# A nanobody against a Bacilli aldo-keto reductase: side chains at the interface

A tryptophan on one of the target's helices is the most distinctive residue of this site, offering its broad indole ring to the binder's CDR1 and CDR2 loops. The target is an aldo-keto reductase from Bacilli, possibly a single domain of it, and the binder is a nanobody.

Target sequence: MTLYDKFYLNDGTTLPHVGLGTVHIQGGKGIHQVHSALDVGYRVLDTATGYNNEGMVGEAVRSSSIPREQLYVSDKLPGLAHQYDKAIDLIQETLYRTGLDYFDKYLIHWPNPKEGLYVEAWQALVDAQKYGLIKTIGVSNVFT

Starting nanobody: EVQLVESGGGLVQAGGSLRLSCVASGITIDLLILAWYRQPPGNERDWVATIILEETDYADSVKGRFTVSRDNAKNTLYLQMNSLEPEDTATYYCWDYNNKIWGQGTLVTVSS

Predicted starting complex, target first:
Amino acid sequence: MTLYDKFYLNDGTTLPHVGLGTVHIQGGKGIHQVHSALDVGYRVLDTATGYNNEGMVGEAVRSSSIPREQLYVSDKLPGLAHQYDKAIDLIQETLYRTGLDYFDKYLIHWPNPKEGLYVEAWQALVDAQKYGLIKTIGVSNVFT
Amino acid sequence: EVQLVESGGGLVQAGGSLRLSCVASGITIDLLILAWYRQPPGNERDWVATIILEETDYADSVKGRFTVSRDNAKNTLYLQMNSLEPEDTATYYCWDYNNKIWGQGTLVTVSS
């Protein structure tokens, strides 16, 4: 069972799919666990920098017999990056850690937009999508 | 050139309803963080509501009475104001957090 919060995506949809949450999947054994999930039909892989497993998830994707375009890989903006340049660098670092050219979905946790926090980070996601680094951007738990 | 133009203000009796519109031009609003602010006579601008994608948040003073929404096809932000009180009298502004652009405002006067 994957760990999903309610999400709002920039294409006007929510994320209704149950995917493989990878929070407890790591290392070389983790690659086999991901491949086993793919073998039984999982196509959505959810990771984050705080899971300490982005390298394994990326390797599992790249070593899979399933074409990349048939997989949905999601990541999340690490930490509390308020500034545009830092957010851009963190997004690029997640691409480096996974070894992927793009993410299908990338989320930001947005705890209080009225004070302008995370506005620059959101703009970084908007631009990353424009540049083709992220297909779909979204927010989660915006007002918790 | 990005512009935000508010409309829909006017005089309304206490307990009444009004819907404000903010039409954007020069930019599409679907990925913007948008807000409504209001400036009561002789006071500073106060935050009213914010919307990002479909997530919304409200000032305590308007919760349950006001609803912010957007129509991306019309490139328009809305504020539905119900159960209006004289304290809601203000000039209402839309705000684009991403581009840091204000609209010119629309006056709402709530009479007792």

All structures, and the effect of every change, are computed predictions rather than measurements. Numbering runs sequentially along each chain and follows no antibody scheme. Every change is in the binder, and each variant is compared with the parent sequence, meaning the best design up to that point.

## The CDR2 margin and CDR3

T56F replaces a CDR2 threonine that only grazes target Phe143. The prediction is a probable wash, and the parent sequence stays. Phe56 makes equally marginal contact with Phe143, while binder Glu55 gains contact with target Val139. Two aromatic rings could pack together, but these apparently overlap too little to matter.

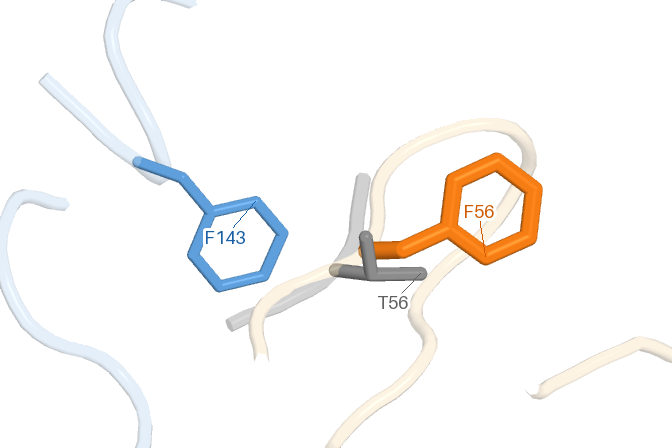
T56F beside target Phe143, with the old side chain in gray, the new one in orange and target residues in blue. In every panel, a dashed line is a polar contact in that particular model; some don't hold up in repeat predictions, and the text doesn't count them.

Y97E alters a CDR3 tyrosine that hydrogen-bonds to the backbone of target Lys114 and rests on Val119. The variant is predicted to bind far more loosely than the parent sequence and is dropped. No reliable pose emerges. Glutamate might seem a good partner for a nearby lysine, but the tyrosine engages that residue's backbone, and trading a ring for a charge probably sacrifices nonpolar packing.

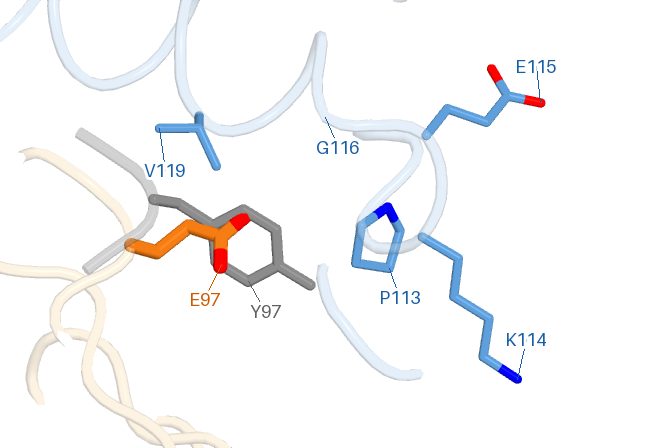
Y97E with target Pro113, Lys114, Gly116 and Val119.

## CDR1 and CDR2 around target Trp122

I33L changes a CDR1 isoleucine lying against target Trp110, Val119 and Trp122. Following this change, the modelled complex is more stable, and Leu33 is carried forward. Leucine keeps Trp110 and reaches Pro113 in place of Val119 and Trp122. Binder Asn98 picks up target Val119 as binder Tyr97 leaves it, and binder Ile52 loses target Val139. The two side chains are isomers, so the gain presumably comes from shape: leucine branches one carbon farther from the backbone.

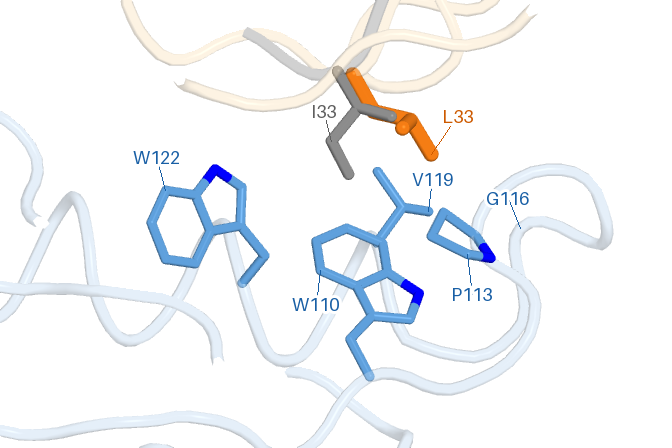
I33L with target Trp110, Pro113, Val119 and Trp122.

I52V shortens a CDR2 isoleucine that packs against target Trp110 and Trp122. Taken on its own, it is predicted to disfavor binding strongly, so Ile52 stays. The variant cannot be placed with confidence. Valine is only one carbon smaller, which suggests that packing against these tryptophans depends on a close fit.

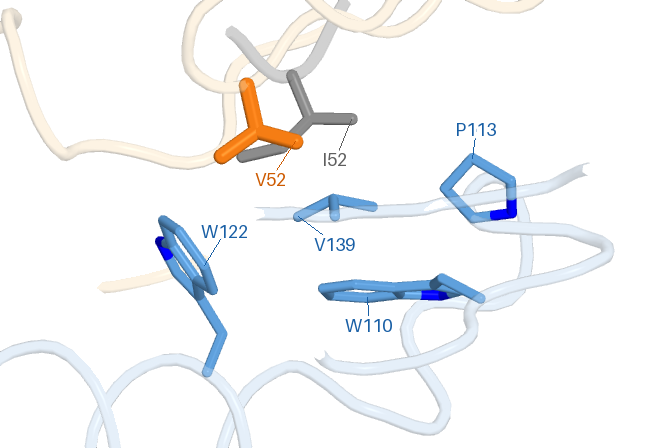
I52V with target Trp110, Pro113, Trp122 and Val139.

L53W enlarges the next CDR2 residue, a leucine that in the current parent sequence touches target Asn10, Trp122 and Val139. The resulting complex is predicted to be far looser, and the change is discarded. Its binding geometry is uncertain. A rigid indole is plausibly too bulky for the space between the target's Asn10 loop and Trp122.

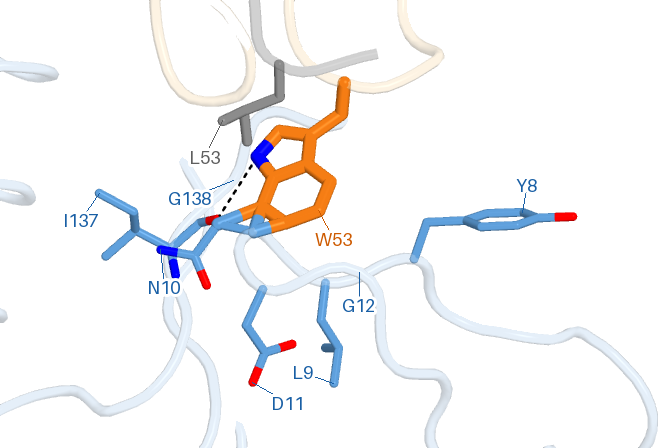
L53W with target Tyr8, Leu9, Asn10 and Gly138.

L53H puts a smaller, polar ring in place of the same leucine, again beside target Asn10, Trp122 and Val139. The prediction is a severe impairment, and Leu53 remains. This variant also lacks a dependable pose. Histidine is close to leucine in size, so its flat shape or its polarity is a likelier problem than bulk.

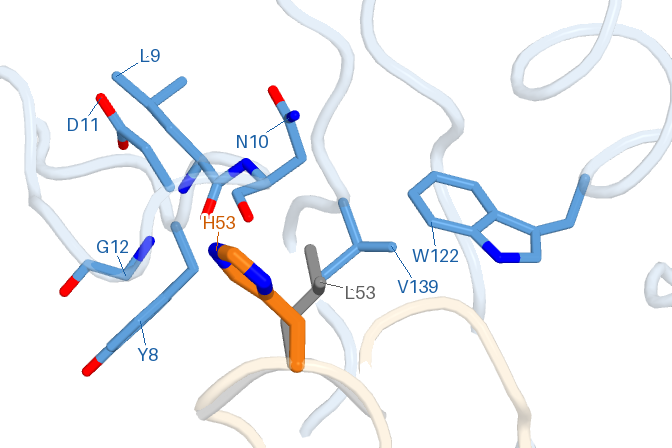
L53H, laid onto the parent's pose, with target Leu9, Asn10, Trp122 and Val139.

## The flanks at target Gln123 and Tyr8

N98Q lengthens a CDR3 asparagine that packs against target Val119 and hydrogen-bonds to Gln123. The binder is predicted to be tighter, and Gln98 joins the parent sequence. Glutamine makes the same contacts, while binder Leu53 newly touches target Gly138. The extra methylene may let the amide sit more comfortably, but the contacts do not clearly explain the gain.

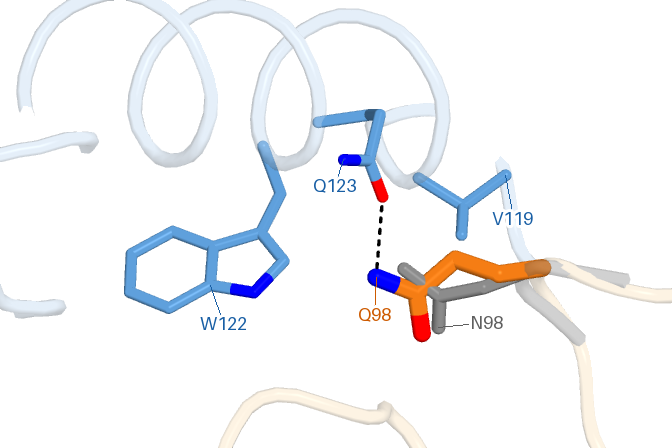
N98Q with target Val119, Trp122 and Gln123.

E55Y replaces a CDR2 glutamate whose contact in the parent sequence is target Val139. With this change the computed complex is more stable, and Tyr55 is kept. The tyrosine lies against target Tyr8, Pro113 and Val142. Elsewhere, binder Leu33 gains target Val119, binder Thr50 gains target Lys114, and binder Leu53 trades target Gly138 for Tyr8. An aromatic ring probably suits these largely nonpolar neighbors better than a carboxylate, and it seems to help adjacent residues settle.

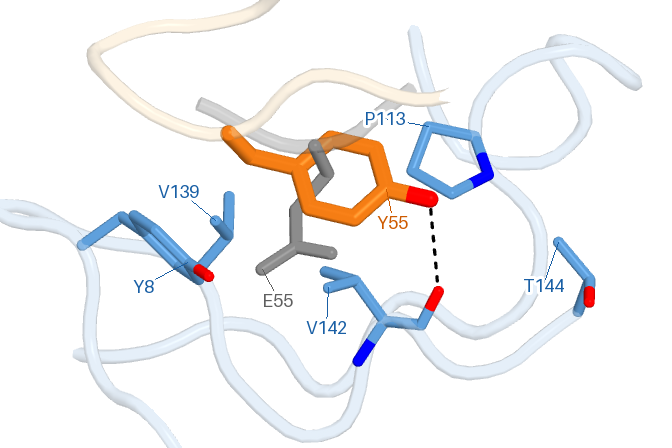
E55Y with target Tyr8, Pro113, Val139 and Val142.

## The nonpolar center

L53H is now made in the parent sequence carrying Gln98 and Tyr55, where the leucine contacts target Tyr8, Leu9, Asn10 and Trp122. The change is predicted to disfavor binding sharply and is not kept. Again there is no trustworthy pose. The same result in both backgrounds points to a mismatch between histidine and this part of the target.

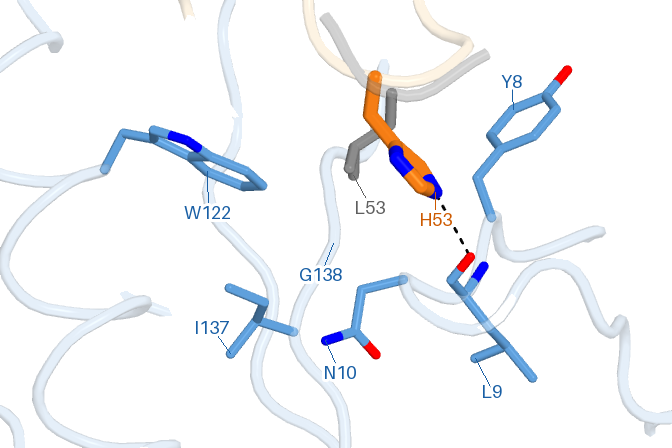
L53H with target Tyr8, Leu9, Asn10 and Trp122.

L33I restores the original isoleucine where leucine now touches target Trp110, Pro113 and Val119. The complex is likely looser than with the parent sequence, so Leu33 stays. Isoleucine regains Trp122 and gives up Pro113. Binder Ile52 recovers target Val139, and binder Gln98 re-forms a hydrogen bond to target Gln123 that had lapsed in the parent. However, binder Thr50 and Tyr97 lose their packing on target Lys114, and binder Glu54 loses target Gly12. In both comparisons the favored isomer is the one reaching Pro113, which suggests that contact toward this loop is worth more here than contact with Trp122.

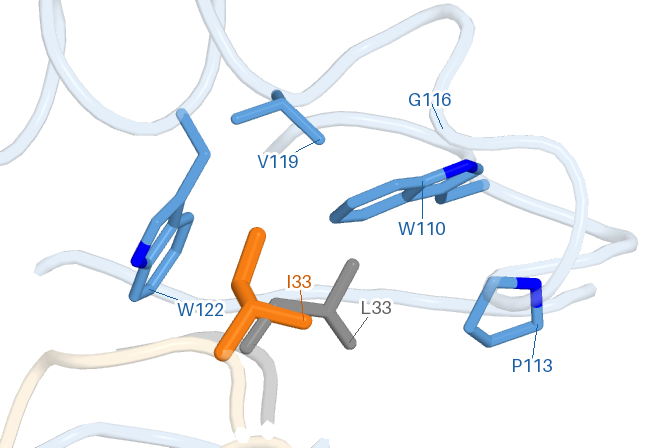
L33I with target Trp110, Pro113, Val119 and Trp122.

I52F puts an aromatic ring in place of the isoleucine against target Trp110 and Trp122. A large impairment is predicted, and the parent sequence is unchanged. The variant has no well-defined placement. Together with I52V, this implies a space that isoleucine fills closely, with valine too small and phenylalanine too large or too flat.

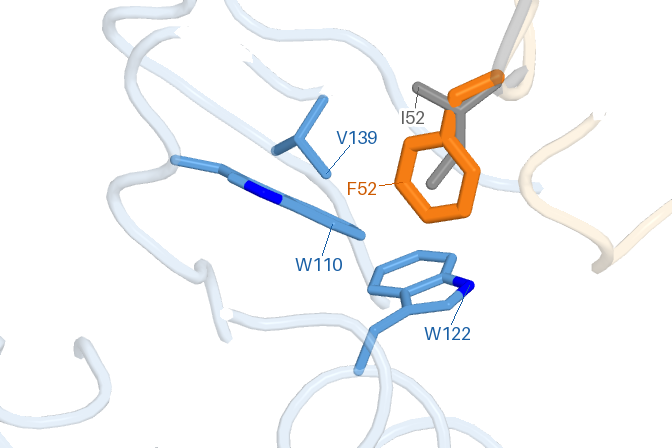
I52F, laid onto the parent's pose, with target Trp110, Trp122 and Val139.

L31F changes a CDR1 leucine that packs against target Val126 and makes a backbone hydrogen bond to Trp122. The binder is expected to be much looser than the parent sequence, and Leu31 is retained. No convincing pose is found. Phenylalanine could in principle make the same backbone bond, but its ring may crowd the helix and push the loop out of position.

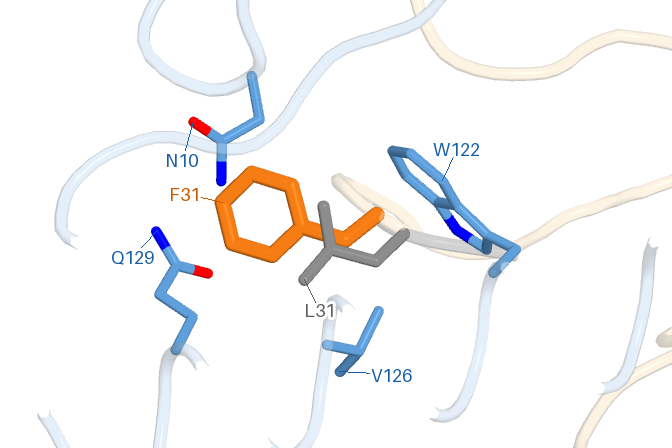
L31F with target Asn10, Trp122, Val126 and Gln129.

## The target's Lys114 loop

Y97F removes the hydroxyl from the tyrosine that hydrogen-bonds to the backbone of target Lys114 and now packs against Lys114, Gly116 and Val119. The modelled complex is about equally stable, and Tyr97 stays. Phenylalanine loses the hydrogen bond but preserves the packing. Set beside Y97E, this suggests that the ring supplies most of the position's value.

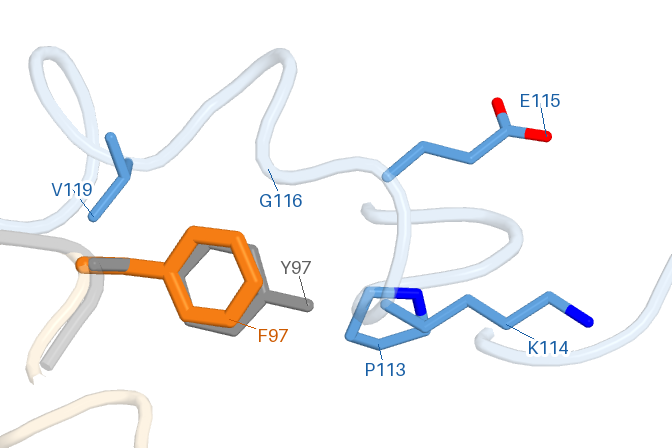
Y97F with target Lys114, Gly116 and Val119.

T50E places a charge where a CDR2 threonine touches target Pro113 and Lys114. By itself, it is predicted to disfavor binding heavily and is set aside. Without a credible pose, there is no evidence of a salt bridge to the lysine. The longer, charged side chain may be hard to accommodate against the proline and the lysine's hydrocarbon stem.

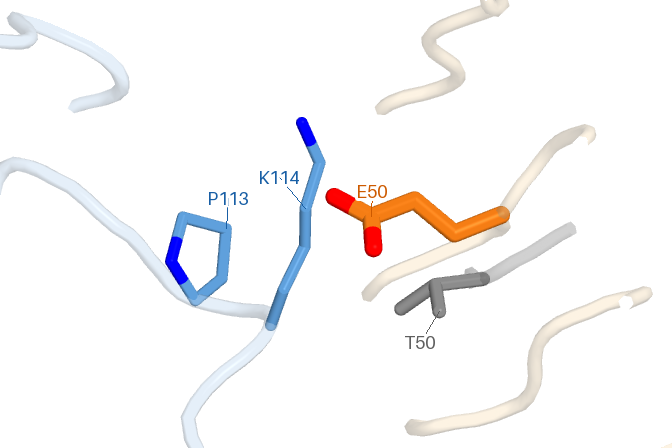
T50E with target Pro113 and Lys114.

## The target's Tyr8 strand

L53M substitutes an unbranched side chain for the leucine touching target Tyr8, Leu9, Asn10 and Trp122. The complex is likely looser than with the parent sequence, which is retained. Methionine keeps Leu9, Asn10 and Trp122 but loses Tyr8. It is predicted to be less disruptive than tryptophan or histidine, yet its slender, flexible chain probably fills the space less well than leucine.

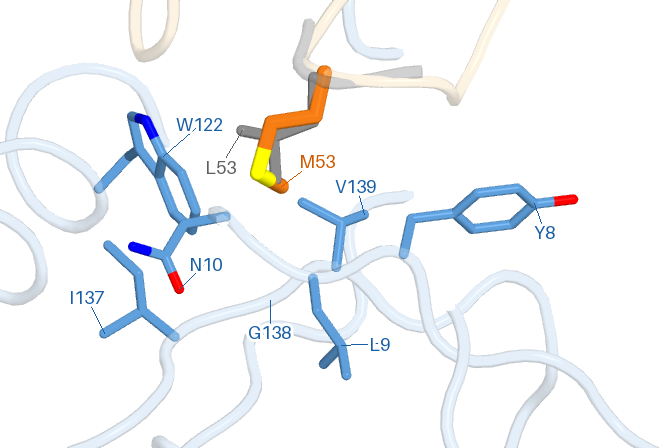
L53M with target Tyr8, Leu9, Asn10 and Trp122.

L53I moves the branch point of that leucine, which sits against target Tyr8, Leu9, Asn10 and Trp122. The change is predicted to make little difference, and Leu53 stays. Isoleucine preserves all these contacts, although binder Glu54 loses target Gly12. Unlike position 33, position 53 appears to accept either isomer.

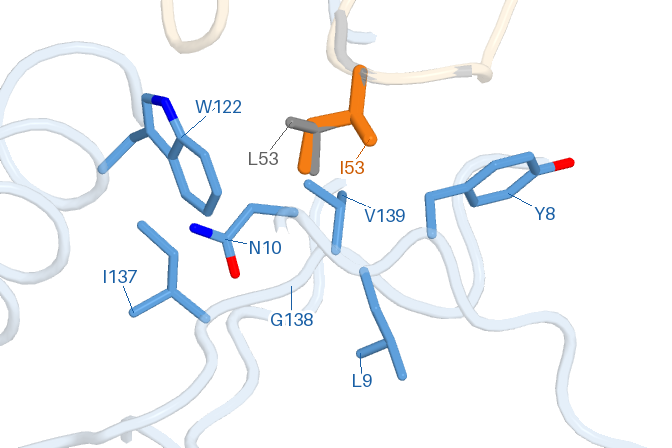
L53I with target Tyr8, Leu9, Asn10 and Trp122.

## The interface as a whole

The best design carries I33L+E55Y+N98Q. It is predicted to bind far better than the starting nanobody, and its modelled interface is moderately confident.

Final nanobody: EVQLVESGGGLVQAGGSLRLSCVASGITIDLLLLAWYRQPPGNERDWVATIILEYTDYADSVKGRFTVSRDNAKNTLYLQMNSLEPEDTATYYCWDYQNKIWGQGTLVTVSS

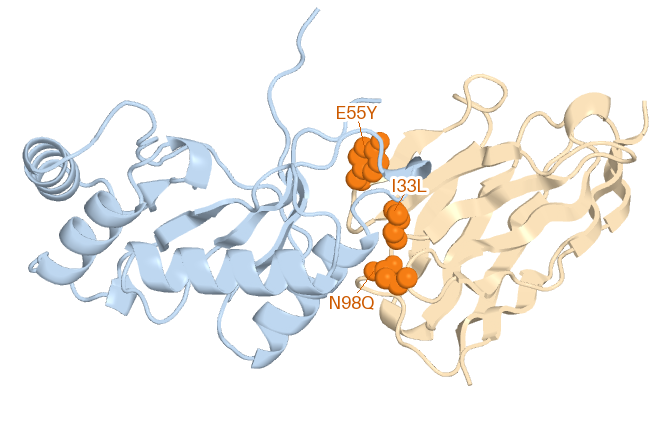
The whole final complex, with the target in pale blue, the binder in pale orange and the side chains changed by I33L+E55Y+N98Q as orange spheres.

The predictions favor branched aliphatic side chains around target Trp110 and Trp122: leucine at binder positions 31 and 33, isoleucine at 52, and leucine or isoleucine at 53. They favor aromatic rings farther out, with tyrosine at 55 against target Tyr8, Pro113 and Val142, and tyrosine or phenylalanine at 97 against the Lys114 loop. Glutamine is preferred to asparagine at 98, while position 56 appears indifferent between threonine and phenylalanine.

The changes to avoid, on these predictions, are the rings tried at 31, 52 and 53, valine at 52, methionine at 53, and glutamate at 50 or 97 despite the nearby lysine. Overall, the modelled site rewards closely fitted nonpolar packing.